Biochemist: The target is a CinA family protein from Taibaiella, possibly a single domain of it: MKQLIRSIKEYCVYHYESIAVAENITSGCLQMLLGSVEQAGEYFQGGITTCNNHQLSEQLGVDPIASDRKNEVNLSLTIEMARKVALQFNSEIGLAINGCVSNAEGLYEPAYAAIVRLNKVIYAEKLVPMAKAPSAVPVEYAQRLIRILADKLMPGQEELAHSTAAILEPLS

The starting minibinder is: FLRSLKGPRASPAFRILAAELGREIAKQFRQNPELVGRFSNSELADRQAAYMRRTFPGFPIGKFTHEEIEALIEDVKRK

Structural biologist: All the structures and effects we discuss come from computation, not from laboratory measurement.

Biochemist: What happens with I16->Y and R23->L, both in the binder's first helix?

Structural biologist: The pair is predicted to destabilize the complex greatly. In the starting design, I16 rests against the target's G41 and E42, while R23 lies along target Y16, E17 and S18 and donates a hydrogen bond to the E42 backbone. Leucine cannot make that bond, and tyrosine may be too bulky for its spot. The variant cannot be placed reliably on the target, so its new contacts are unknown.

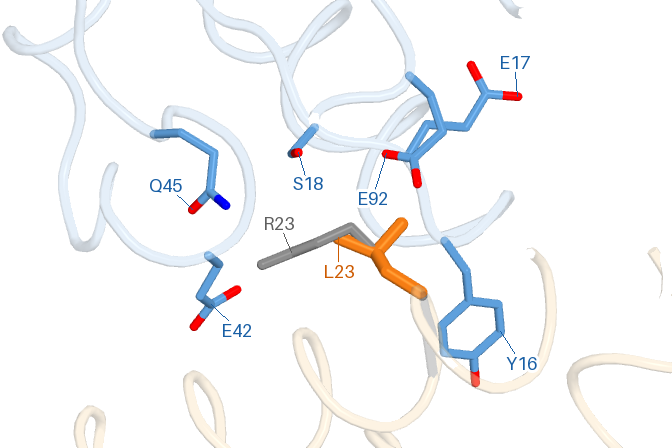
R23->L laid onto the earlier design's pose near target Y16, E17, S18 and E42, with the old side chain gray, the new one orange and target residues blue. The close-ups each come from a single predicted structure, whose polar contacts are dashed; the text goes by what most predictions agree on, which may be fewer bonds.

Biochemist: And R23->M with K79->R, at the binder's C-terminus?

Structural biologist: Again, the prediction is a severely destabilized complex, with no dependable binding geometry. K79 lies against target Y14 and Y16 and hydrogen bonds to the Y14 backbone, which arginine could in principle also do. Methionine is long and flexible but lacks R23's charge and hydrogen bond donors, making it the likelier cause.

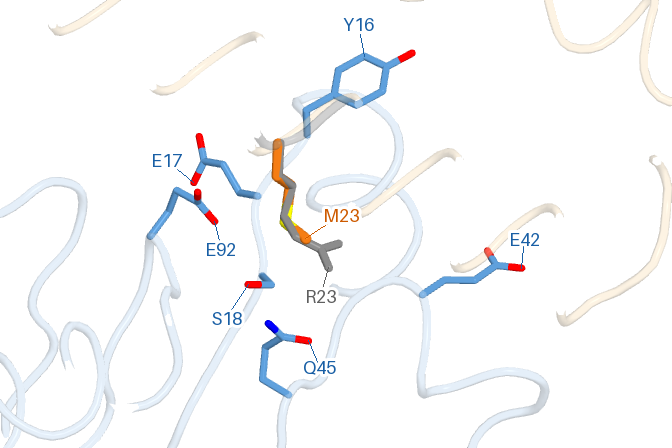
R23->M superimposed on the earlier pose, beside target Y16, E17, S18 and E42.

Biochemist: What about R23->K alone?

Structural biologist: Even this conservative substitution is predicted to destabilize the complex sharply, leaving its arrangement uncertain. Lysine keeps the positive charge, so charge alone seems insufficient. Arginine reaches farther and ends in a flat guanidinium group, which may be what lets it lie along target residues 16 to 18 while bonding to the E42 backbone.

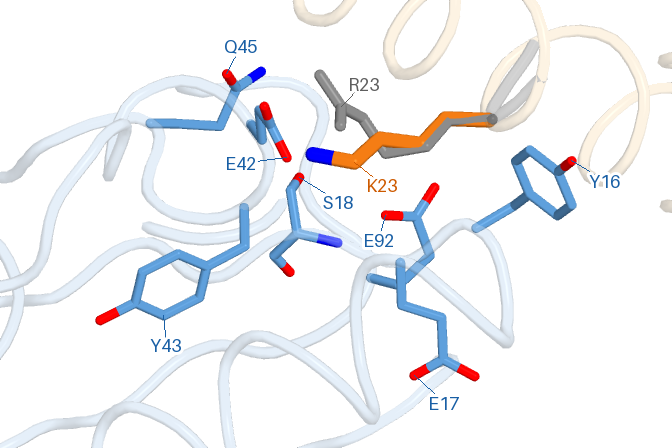
R23->K set onto the earlier pose, with target Y16, E17, S18 and E42.

Biochemist: How does R23->N fare alongside A26->I, about a helical turn away?

Structural biologist: Together they are predicted to be strongly destabilizing. Asparagine can donate hydrogen bonds but is probably too short to stand in for arginine. A26 only grazes target Y16, and without a trustworthy model I cannot say whether isoleucine fills that gap or crowds it.

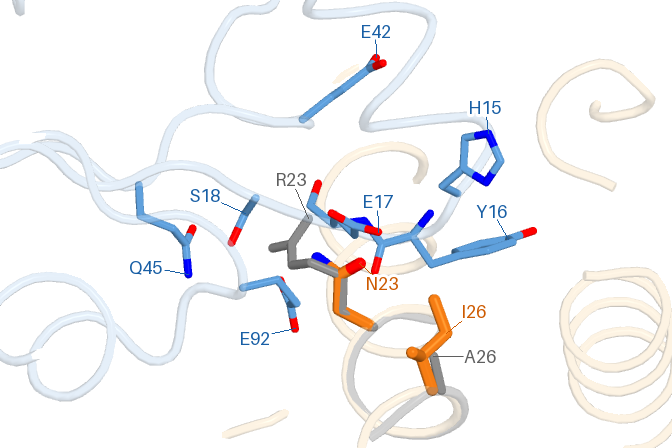
R23->N and A26->I overlaid on the earlier pose, near target H15, Y16, E17 and E42.

Biochemist: Suppose R23->L is paired with V76->N, in the fourth helix?

Structural biologist: A large loss of complex stability is predicted, and the binder finds no clear position. V76, like its neighbor L72, presents a hydrophobic surface to target Y16. Asparagine makes that surface polar, which may add to the cost of losing R23, but the effects cannot be separated.

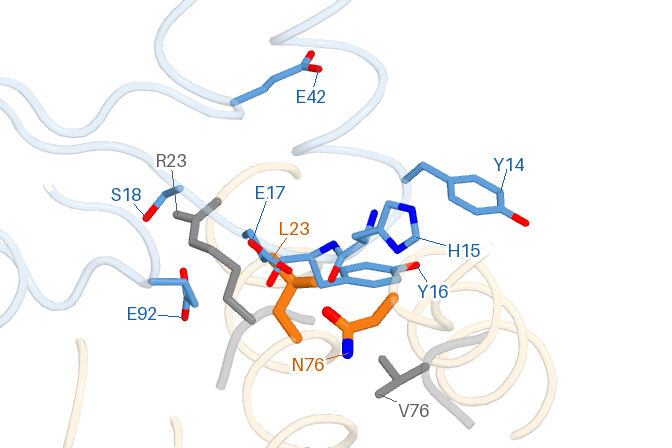
R23->L and V76->N placed on the earlier pose, around target Y16, E17, S18 and E42.

Biochemist: What do R30->H in the first helix and D75->Y in the fourth do?

Structural biologist: They are predicted to destabilize the complex heavily, and no convincing fit emerges. Originally, R30 forms a salt bridge with target E92 and leans on L118, while D75 touches and hydrogen bonds to target Y16. Histidine is shorter than arginine and mostly neutral, and tyrosine swaps a compact carboxylate for a large ring. Either could be responsible.

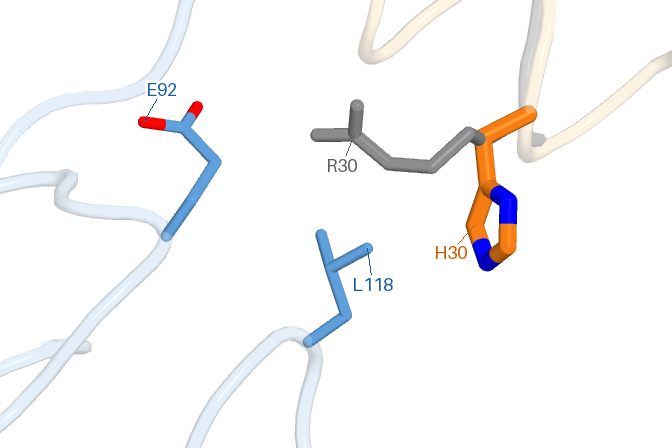
R30->H shown on the earlier pose, next to target E92 and L118.

Biochemist: And R15->K with R23->L, both in the first helix?

Structural biologist: The complex is predicted to be far less stable, with the binder's placement unresolved. R15 sits against target E42, and lysine would keep a positive charge near that acid. The loss of R23 could account for the whole result, so we learn little about position 15.

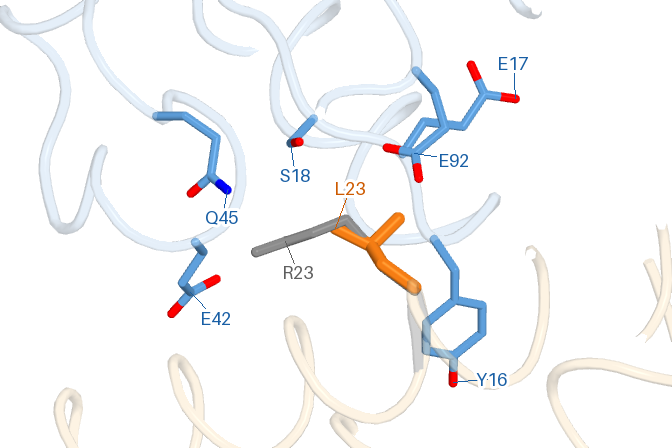
R23->L mapped onto the earlier pose, among target Y16, E17, S18 and E42.

Biochemist: How about R23->H with D75->S?

Structural biologist: Severe destabilization is predicted, with no reliable model of the complex. Both original residues contact target Y16, from different helices. The replacements are polar but shorter and largely uncharged, so they may fall short of the original hydrogen bonds, from R23 to the E42 backbone and from D75 to Y16.

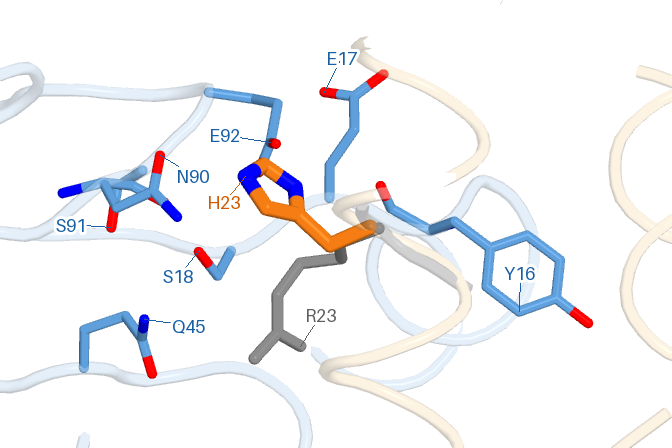
R23->H laid over the earlier pose, with target Y16, E17, S18 and Q45.

Biochemist: What does R23->W do by itself?

Structural biologist: It is predicted to destabilize the complex drastically, and the docking becomes uncertain. Tryptophan offers a broad surface and one donor, but it is rigid and neutral. Presumably bulk cannot replace a slender, positive side chain beside the target's acidic E17 and E42.

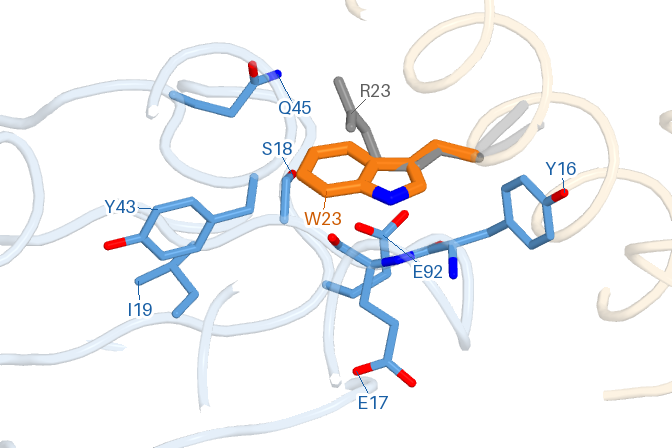
R23->W superimposed on the earlier pose, near target Y16, E17, S18 and Y43.

Biochemist: And D75->F on its own?

Structural biologist: That too is predicted to be highly destabilizing, with no credible bound structure. Phenylalanine might seem a natural partner for target Y16, but it cannot keep the aspartate's hydrogen bond and needs more room. The lost bond, the added bulk or both may explain it. The starting sequence remains the working design.

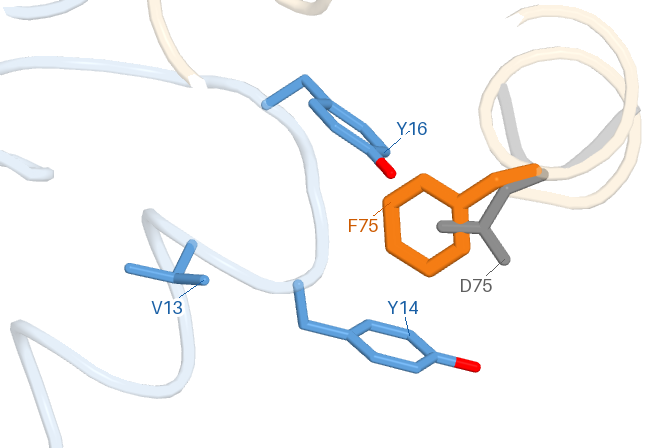
D75->F set onto the earlier pose, beside target V13, Y14 and Y16.

Biochemist: What is the effect of A26->K in the first helix?

Structural biologist: It is predicted to stabilize the complex, and this variant becomes the working design. Where alanine hardly reached target Y16, lysine lies against it and hydrogen bonds to the backbone of target H15. Its length probably helps twice, supplying a hydrocarbon stretch for the tyrosine and delivering an amino group to a carbonyl. In this model, R23 also bonds to target Q45, and R15 forms a salt bridge with E42.

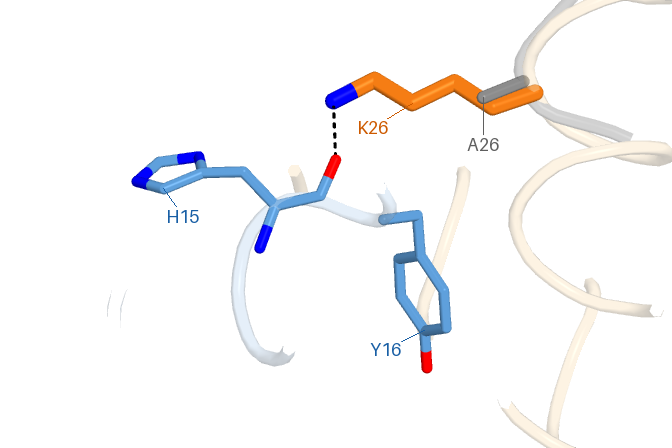
A26->K with target H15 and Y16.

Biochemist: From there, what happens with R23->H and K26->L?

Structural biologist: The predicted complex is greatly destabilized, and its geometry is no longer dependable. Leucine might still touch target Y16 but cannot bond to the H15 backbone. Histidine probably cannot reproduce R23's bonds to Q45 and the E42 backbone either, so the share owed to position 26 is unclear.

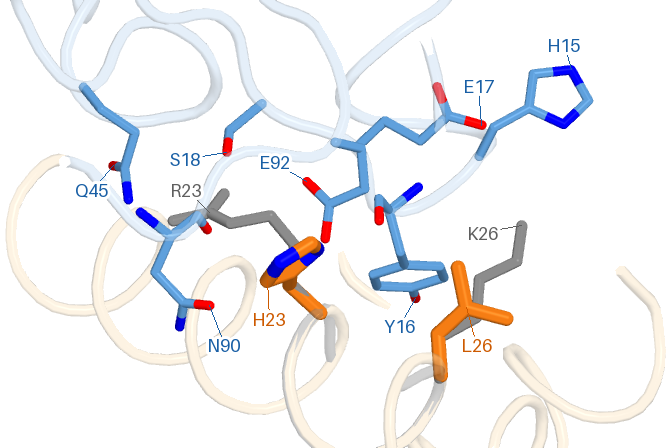
R23->H and K26->L overlaid on the earlier pose, near target H15, Y16, E17 and Q45.

Biochemist: And L2->M, in the binder's N-terminal loop, with R23->F?

Structural biologist: This combination is predicted to destabilize the complex profoundly, leaving the binder without a settled position. L2 touches target V13, and methionine is a mild hydrophobic exchange. I suspect phenylalanine more, since it has neither R23's charge nor any side-chain donor.

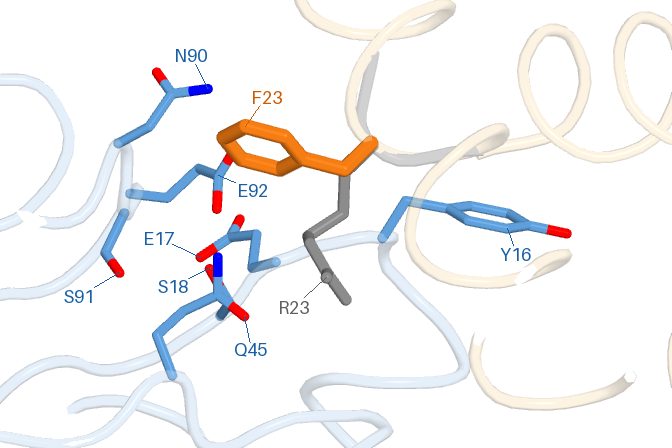
R23->F placed on the earlier pose, with target Y16, E17, S18 and Q45.

Biochemist: What about R15->Y together with V76->N?

Structural biologist: The prediction is a major destabilization, with no trustworthy bound arrangement. Tyrosine cannot keep R15's salt bridge to target E42, and asparagine removes a hydrophobic partner of target Y16. So keeping R23 is not enough, although neither substitution can be singled out.

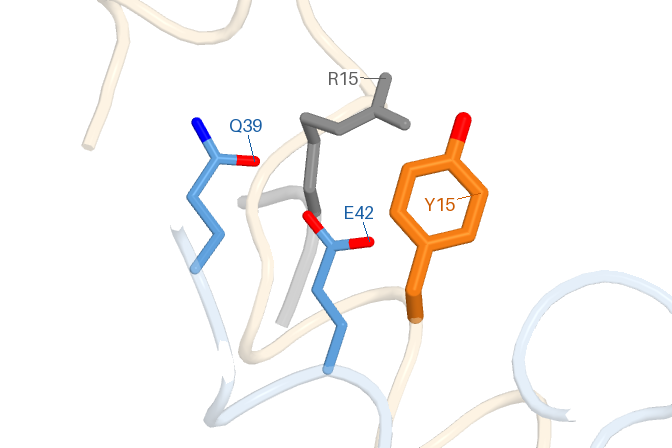
R15->Y shown on the earlier pose, beside target Q39 and E42.

Biochemist: How does E24->A, in the first helix, do with V76->G?

Structural biologist: These are also predicted to destabilize the complex severely, and its structure is left in doubt. E24 only brushes target N90, so alanine seems to give up little directly. Glycine removes the side chain that meets target Y16 and tends to loosen helices. Position 76 is my suspect, but it never changes alone.

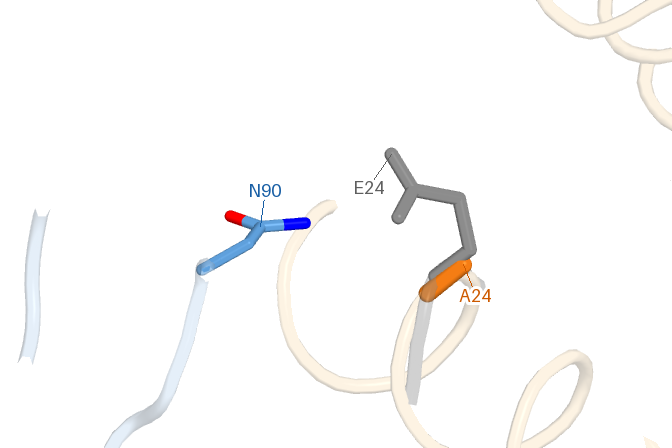
E24->A mapped onto the earlier pose, next to target N90.

Biochemist: And K79->R by itself?

Structural biologist: Complex stability is predicted to stay essentially unchanged, so the working design keeps its lysine. Arginine likewise lies against target Y14 and Y16 and hydrogen bonds to Y14, though no longer to its backbone. Elsewhere, binder L2 loses touch with target V13. Either long, basic side chain appears to suit this terminal position.

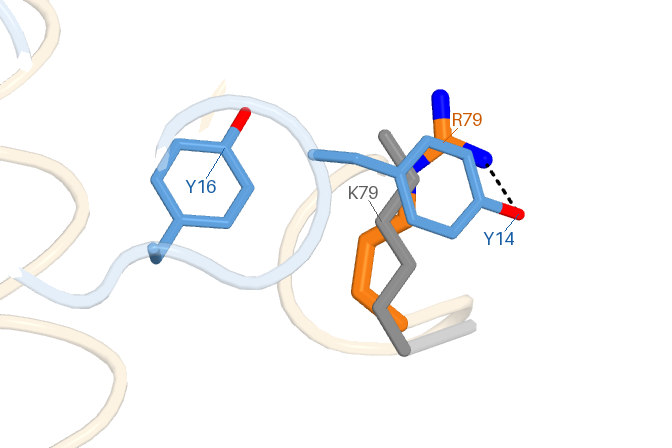
K79->R with target Y14 and Y16.

Biochemist: What does R15->Q do?

Structural biologist: It is predicted to destabilize the complex, though less drastically than the earlier losses, and is not kept. Arginine rests on target E42 and pairs with its charge, whereas the shorter, neutral glutamine scarcely reaches it. A new salt bridge between binder R3 and target E10 apparently does not compensate.

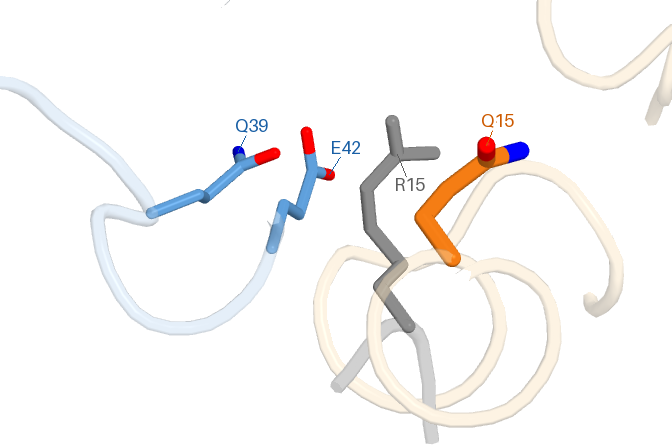
R15->Q near target Q39 and E42.

Biochemist: And A19->L, in the first helix, combined with K79->R?

Structural biologist: The pair is predicted to stabilize the complex, and both substitutions enter the working design. Alanine touched only target E42, while leucine also reaches V13 and Y16, probably filling a hydrophobic gap. R79 keeps lysine's contacts, including the bond to the Y14 backbone. Since K79->R alone made little difference, leucine likely supplies the gain. It comes despite the loss of three binder contacts: L2 with V13, P12 with Q39, and R23 with Q45.

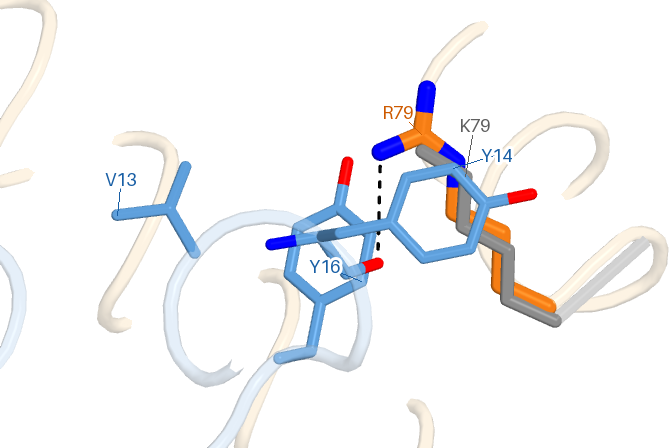
K79->R with target V13, Y14 and Y16.

Biochemist: Which design comes out best overall?

Structural biologist: The one carrying A19->L, A26->K and K79->R, which has a confidently modelled interface and is predicted to form a more stable complex than the starting design: FLRSLKGPRASPAFRILALELGREIKKQFRQNPELVGRFSNSELADRQAAYMRRTFPGFPIGKFTHEEIEALIEDVKRR

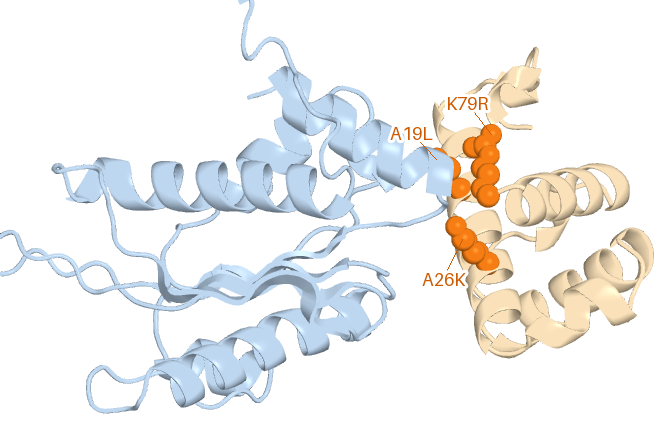
The whole final complex, with the target pale blue, the binder pale orange and the side chains that differ from the start as orange spheres.

Biochemist: So what does this target want from a binder?

Structural biologist: The predictions favor surrounding target Y16 from two helices, with hydrophobic side chains at binder positions 19, 72 and 76 and a hydrogen-bonding aspartate at 75. They also favor long, basic side chains that reach the target's backbone: arginine at 23 for E42, lysine at 26 for H15, and lysine or arginine at 79 for Y14. Arginine at 15 is preferred over glutamine for pairing with E42.

The best model also has binder I16 against G41 and E42, R30 paired with E92, and E24 and K27 bonded to N90, though no variant tests these individually.

Above all, the predictions argue against replacing R23, even with lysine. They also disfavor an aromatic ring at 75 and, less certainly, a polar residue or glycine at 76. The gains appear where a small alanine beside target Y16 gives way to a side chain long enough to engage it.